# Nanobody mutations at the interface with ribosomal protein bL21

The target was large ribosomal subunit protein bL21 from Bacteria candidate phyla.

Target sequence: MSKYAIIQLQGKQLRVSENDKVIVDRVETEPGKILEVSEVLLVVDGDQRQIGQPLVAGAKVSLKVESHGQGEKLRVFKYKSKSRYRRTQGHRQQQSTLTVAKIAA

Starting nanobody, numbered sequentially along the chain: QLQLVESGGGLVQPGGSLRLSCEASGFTLSDADVGWYRQAPGKQRELVAFIDAEGGTVYADSVKGRFTISRDNAKNTVYLQMNSLRPEDTAIYYCATLPRGSSYLGPNSNYWGKGTPVTVSS

All structures and effects on binding were computed, not measured.

## The binding loops on the target's strands

Round 1 applied D33E+P99E+G101D+L105Q to the starting design, the initial baseline. Binder D33 had formed a salt bridge with target R15, while P99 and G101 had made backbone hydrogen bonds to target R15, and L105 to target I23. The variant was predicted to be far less able to bind and was discarded. The salt bridge survived, but the pose shifted and those backbone bonds disappeared, suggesting that CDR3 had lost its pairing with the target's strands.

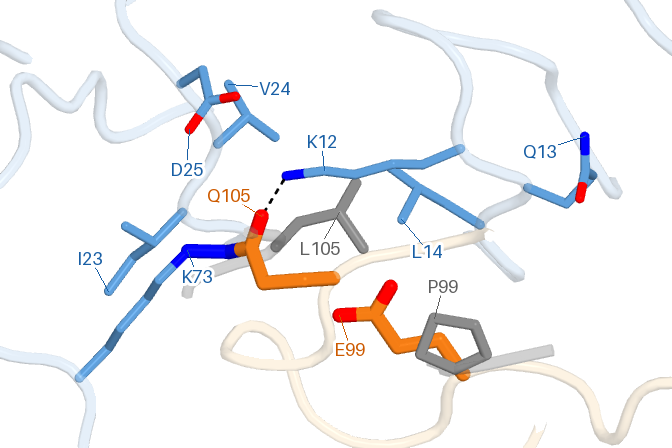
L105Q and P99E near target K12, Q13, L14 and I23, with old side chains gray, new ones orange and target residues blue. These views use one predicted model apiece and draw its polar contacts as dashes; a bond that most other predictions lack is treated as absent in the text.

Round 2 tested F50V+V58I+Y59K+S109A. Binder F50 had rested against target Y4, I6 and L42, and V58 against target L42, R49 and I51; the other two were peripheral. The set appeared to disfavor complex formation in the model and was dropped. V50 only grazed target I6, so a smaller side chain may have left this hydrophobic patch poorly covered, although its effect was not isolated.

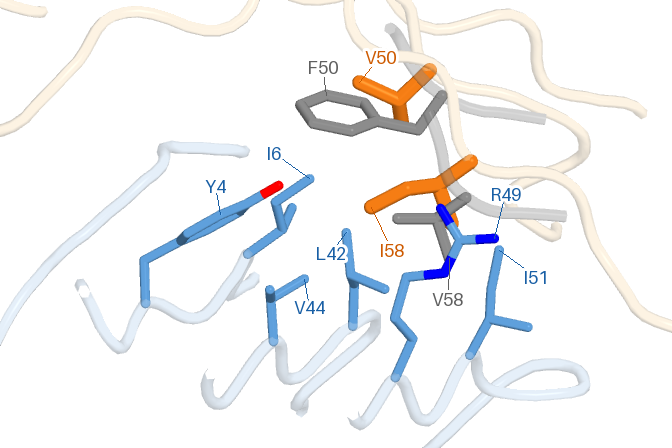
V58I and F50V with target Y4, I6, L42, R49 and I51.

## The middle of CDR3

Round 3 made L105V, where the binder's leucine had contacted target K12, L14 and V24. The variant was predicted to engage the target more strongly and became the baseline. Valine kept the contacts with target K12 and L14 and the backbone bond to I23, while binder D52 gained a hydrogen bond to target Y4. A β-branched residue favors an extended backbone, which may have suited the strand pairing.

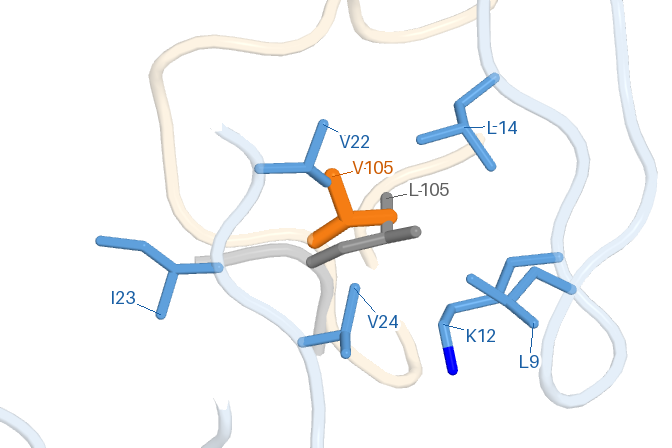
L105V with target K12, L14, I23 and V24.

Round 4 introduced G101I at a glycine that, in this baseline, lay loosely against target R15, K21 and V22. The computed verdict was an impaired binder, so glycine stayed. Isoleucine contacted target R15 and D20, but contacts with target Q50 and Q53 were lost elsewhere. Added bulk may have disturbed how the rest of the binder sat.

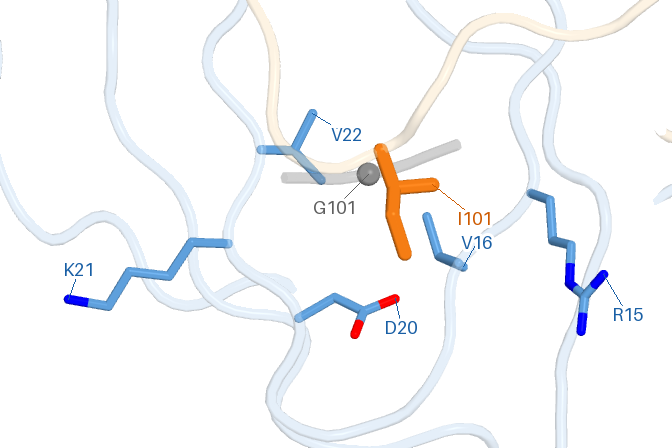
G101I with target R15, D20, K21 and V22.

Round 5 tested R100M. The binder's arginine had lain against target R15 despite their shared positive charge. The mutation was expected to leave the binder less able to bind and was not kept. Methionine found no stable partner, and framework contacts with target L42 and I51 were lost. Arginines can stack their flat charged groups, so the original contact may have outweighed the repulsion.

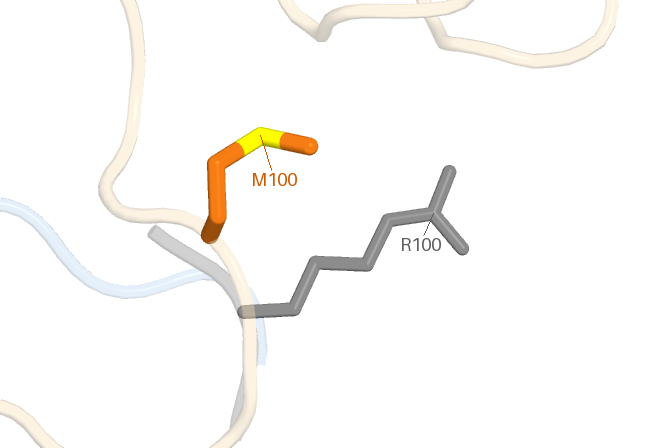
R100M, with the old binder laid onto the new pose and no target residue close enough to be drawn.

Round 6 combined S103R+Y104E+N108G+N110T. Binder Y104 had contacted target I23, V24, Q93 and Q95 and hydrogen-bonded to D25. Binder N110 had bonded to the backbone of target Q13, while S103 and N108 had made little or no contact. The set seemed to favor complex formation in the prediction and was carried forward. None of the new residues made a firm contact, though binder S109 took over the bond to target Q13. The contacts did not explain the gain.

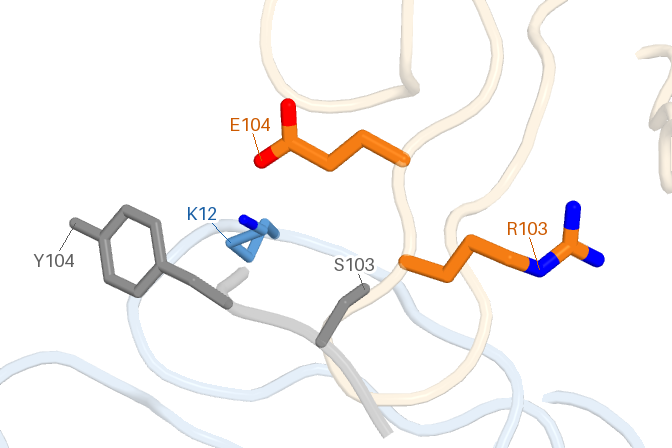
Y104E and S103R with target K12, the old binder laid onto the new pose.

## CDR2 and the flanks of CDR3

Round 7 tested T57P+L98Y+P107L. Binder L98 had sat against target I6 and Q13, T57 had brushed target R49, and P107 had no stable partner. Modelled engagement was far weaker than the baseline's, and the set was rejected. The pose shifted, L107 reached target I23 and V24, and both Y98's contact and binder Y37's hydrogen bond with target Q13 were absent. Tyrosine may have been too large for the leucine's site.

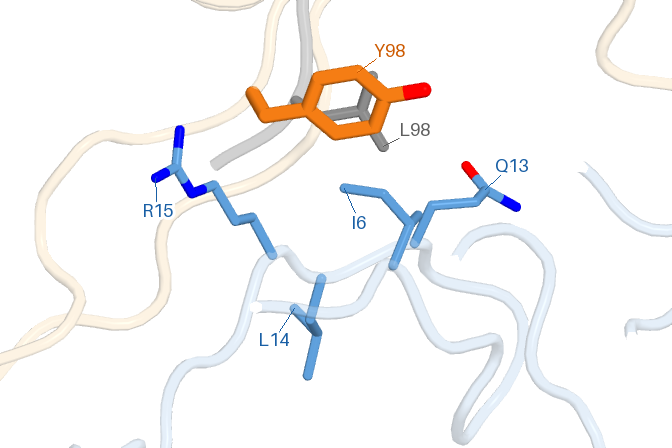
L98Y with target I6, Q13, L14 and R15.

Round 8 made D33E+D52W+R100D+T110Y. Binder D33 and R100 had contacted target R15, D52 had hydrogen-bonded to target Y4, and T110 had skimmed target G11 and K12. The prediction was a greatly impaired binder, and the baseline stood. W52 reached target L42, V44 and R49, and Y110 reached target I6, but D100 lost contact and binder Y37 left target Q13. The added bulk may have forced the accompanying shift in pose.

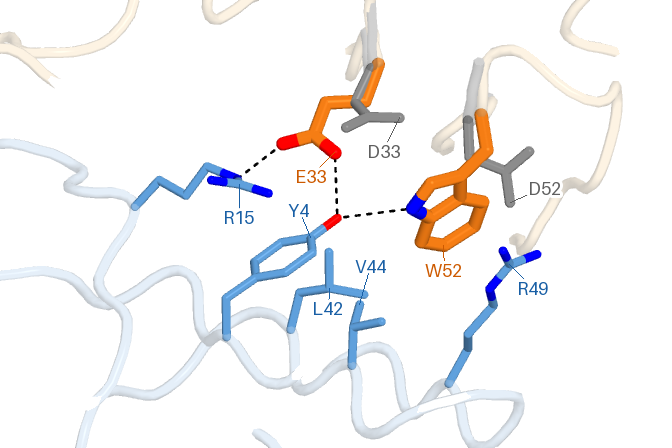
D52W and D33E with target Y4, R15, L42, V44 and R49, the old binder laid onto the new pose.

Round 9 introduced L98Y+G106T+P107L. Of these binder residues, only L98 had made stable contacts, with target I6 and Q13. The variant was predicted to be much less able to bind and was set aside. Y98 retained both partners, but the pose moved, separating binder Y37 from target Q13 and binder L47 from target L42. Crowding by tyrosine was again a plausible cause.

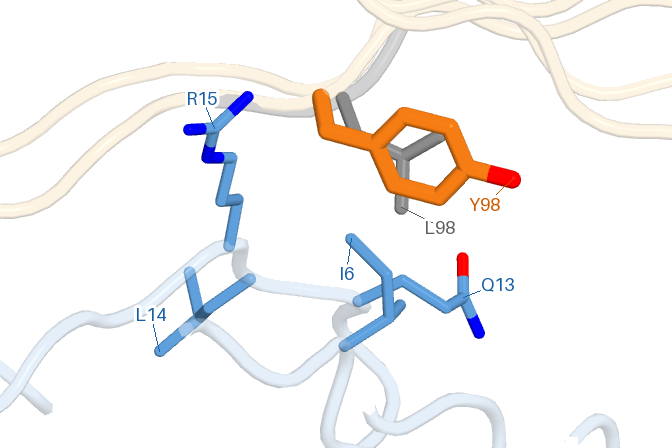
L98Y beside target I6, Q13, L14 and R15.

Round 10 tested G56R+G106T+P107L. Binder G56 had only grazed target R49, and the other two had no lasting contacts. The set was computed to favor complex formation and became the baseline. In a shifted pose, R56 lay against target Y4, V44 and R49, despite nearing the like charge of target R15. T106 hydrogen-bonded to the backbone of target I23, while L107 remained free. Either new interaction could have helped, and the contrast with round 9 cast further suspicion on L98Y.

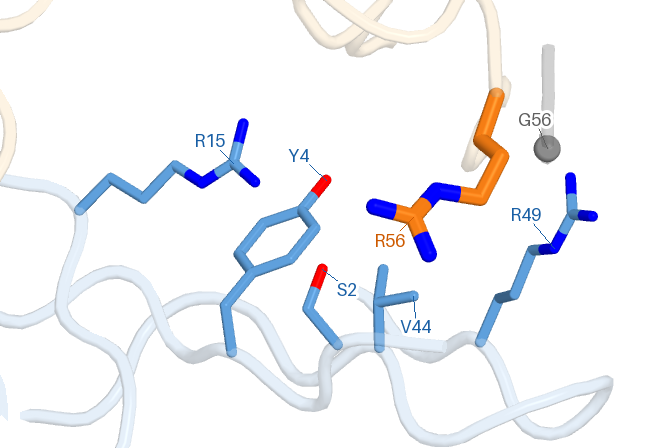
G56R with target Y4, R15, V44 and R49.

## The surface around target Y4, I6 and R15

Round 11 combined G26W+F50I+E54Y+R56K. Binder F50 and R56 had both contacted target Y4 and its neighbors, E54 had formed a salt bridge with target R15, and G26 had no partner. The variant was predicted to engage far more weakly and was discarded. It could not be placed reliably on the target, possibly because aromatic packing and a salt bridge were removed together.

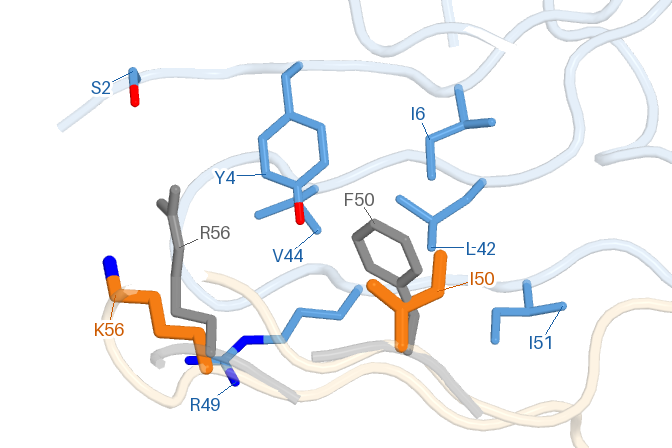
R56K and F50I laid onto the earlier design's pose, with target Y4, I6, L42, V44 and R49.

Round 12 made F50S+R103Y+T106W. Binder F50 had covered target Y4, I6 and L42, R103 had brushed target K21, and T106 had bonded to target I23. The computed verdict was a severely impaired binder, and the set was dropped. No dependable pose emerged. Small, polar serine would be a poor cover for the hydrophobic patch, though the other mutations may have contributed.

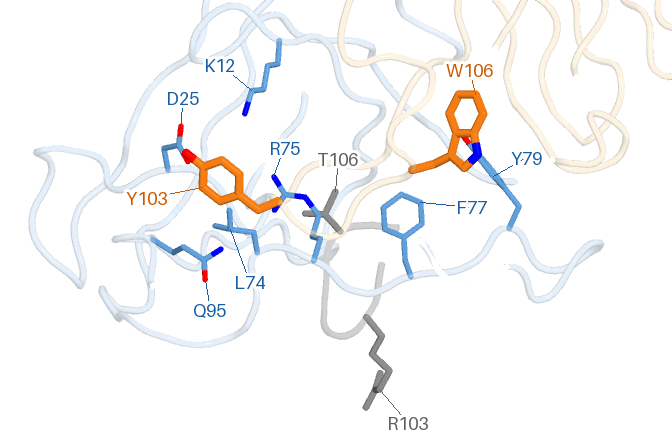
T106W and R103Y laid onto the earlier design's pose, with target K12, D25, F77, Y79 and Q95.

Round 13 tested R100Y, replacing the arginine that lay against target R15. The binder was expected to be far less able to bind, so arginine stayed. Tyrosine still contacted target R15, but binder P99 lost its packing with target L14 and its backbone bond to R15. The rigid ring may have displaced the adjacent backbone.

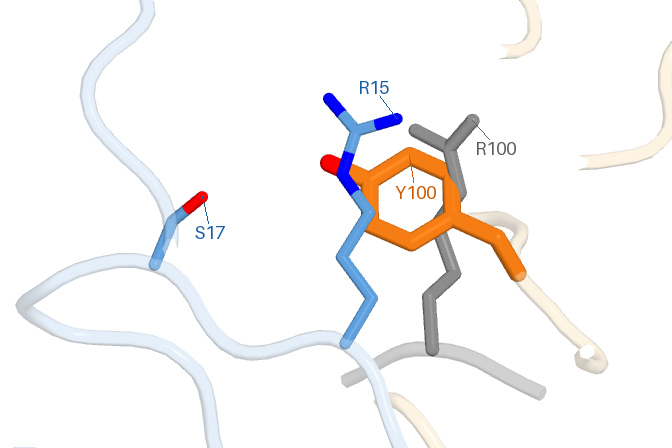
R100Y with target R15 and S17.

Round 14 introduced T57P+L98Y+G101N. The backbones of binder T57 and G101 had bonded to target R49 and R15, respectively, and L98 had contacted target I6 and Q13. The set strongly disfavored the modelled complex and was rejected. The pose shifted and both backbone bonds disappeared. As in the other L98Y variants, binder Y37 lost its hydrogen bond to target Q13, consistent with crowding.

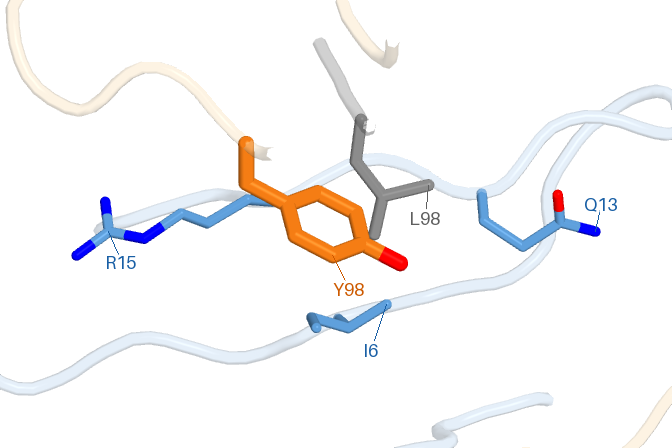
L98Y with target I6, Q13 and R15.

Round 15 tested G26E+R56D+L98K. Binder R56 had covered target Y4, V44 and R49, L98 had met target I6 and Q13, and G26 had been free. Predicted engagement was far weaker, and the baseline was retained. The binding mode was unresolved, but placing a charge against target I6 and shortening residue 56 were both plausible costs.

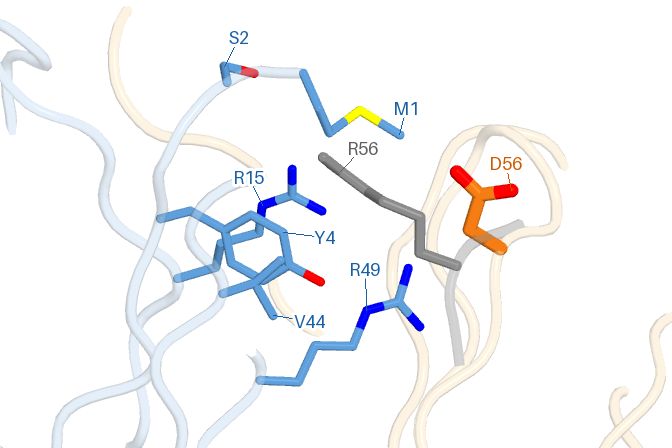
R56D with target Y4, R15, V44 and R49.

Round 16 made D31G+P99L+G101S. Binder P99 and G101 had paired with the backbone of target R15, P99 also touching target L14, while D31 had no stable contact. The prediction was a greatly impaired binder, which was not kept. Yet both backbone bonds persisted, L99 added one to target Q13, and S101 bonded to target D20. These contacts did not account for the result; losing proline's rigidity or glycine's conformational freedom may have mattered.

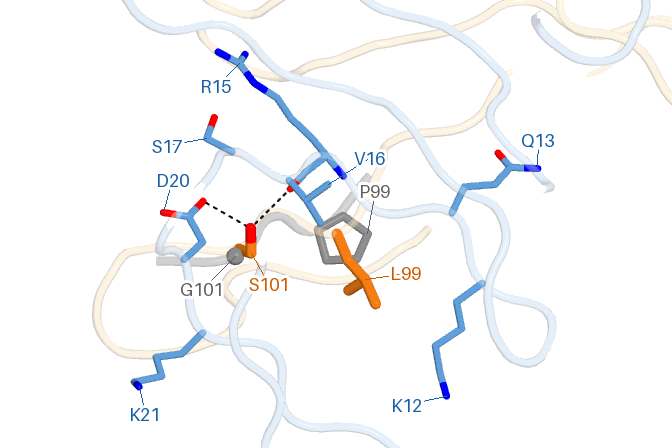
G101S and P99L with target K12, Q13, R15, V16 and D20.

Round 17 tested D33I at the aspartate that formed a salt bridge with target R15. The variant was predicted to be far less able to bind and was discarded. Isoleucine contacted target Y4 and R15, but the pose shifted and binder E54 also lost its salt bridge to R15. Hydrophobic contact apparently could not replace charge pairing.

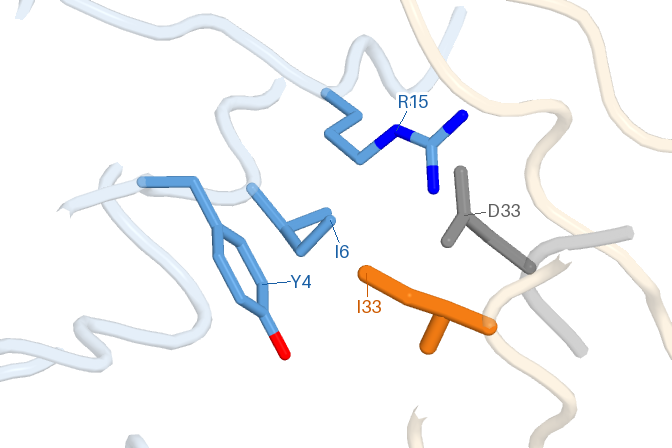
D33I with target Y4, I6 and R15.

Round 18 made L98D, where leucine had rested against target I6 and Q13. The mutation was computed to disfavor complex formation strongly, and leucine stayed. No reliable pose was obtained, probably because burying a carboxylate against target I6 would be costly.

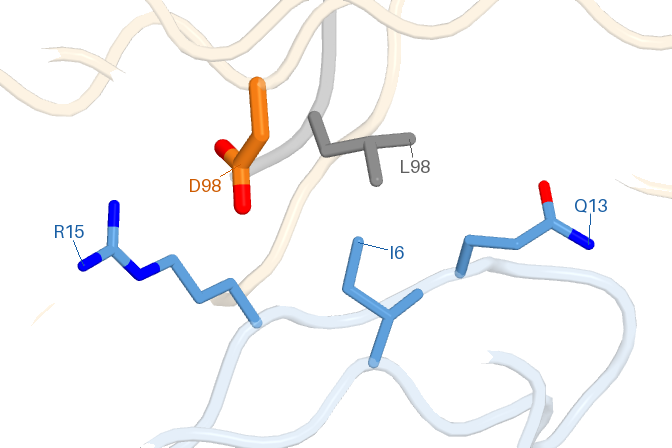
L98D with target I6, Q13 and R15.

## The interface as a whole

The best design came from round 10 and carried G56R+S103R+Y104E+L105V+G106T+P107L+N108G+N110T. It had a confidently modelled interface and was predicted to bind far better than the start.

Final sequence: QLQLVESGGGLVQPGGSLRLSCEASGFTLSDADVGWYRQAPGKQRELVAFIDAEGRTVYADSVKGRFTISRDNAKNTVYLQMNSLRPEDTAIYYCATLPRGSREVTLGSTYWGKGTPVTVSS

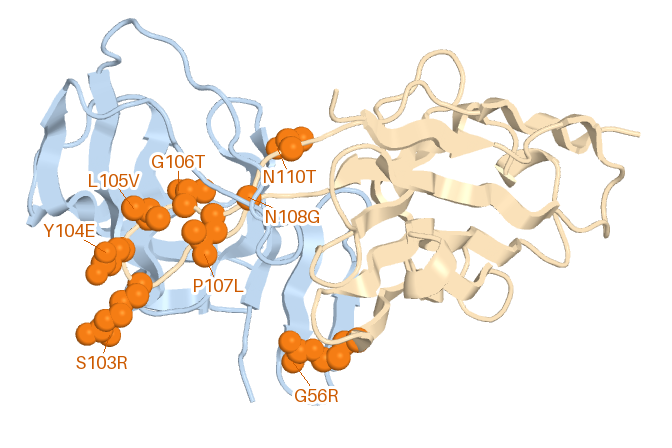
The whole final complex, with the target pale blue, the binder pale orange and side chains that differ from the start as orange spheres.

The predictions favored hydrophobic cover for target Y4, I6, L42 and I51, supplied by the binder's aromatic F50 and aliphatic L47, V58 and L98, with Y37 and D52 hydrogen-bonding to target Q13 and Y4. Around target R15, they favored acidic binder residues at 33 and 54 and arginine at 100. In CDR3, they favored P99 and G101 for backbone pairing and valine at 105. Binder R56 and T106 added contacts, but were favored only as part of a set.

The predictions argued against isoleucine at binder positions 33 or 101, aspartate at 98, and methionine or tyrosine at 100. Combined mutations also suggested avoiding smaller residues at 50 and tyrosine or lysine at 98. New local contacts often failed to improve predicted binding when established ones were lost elsewhere.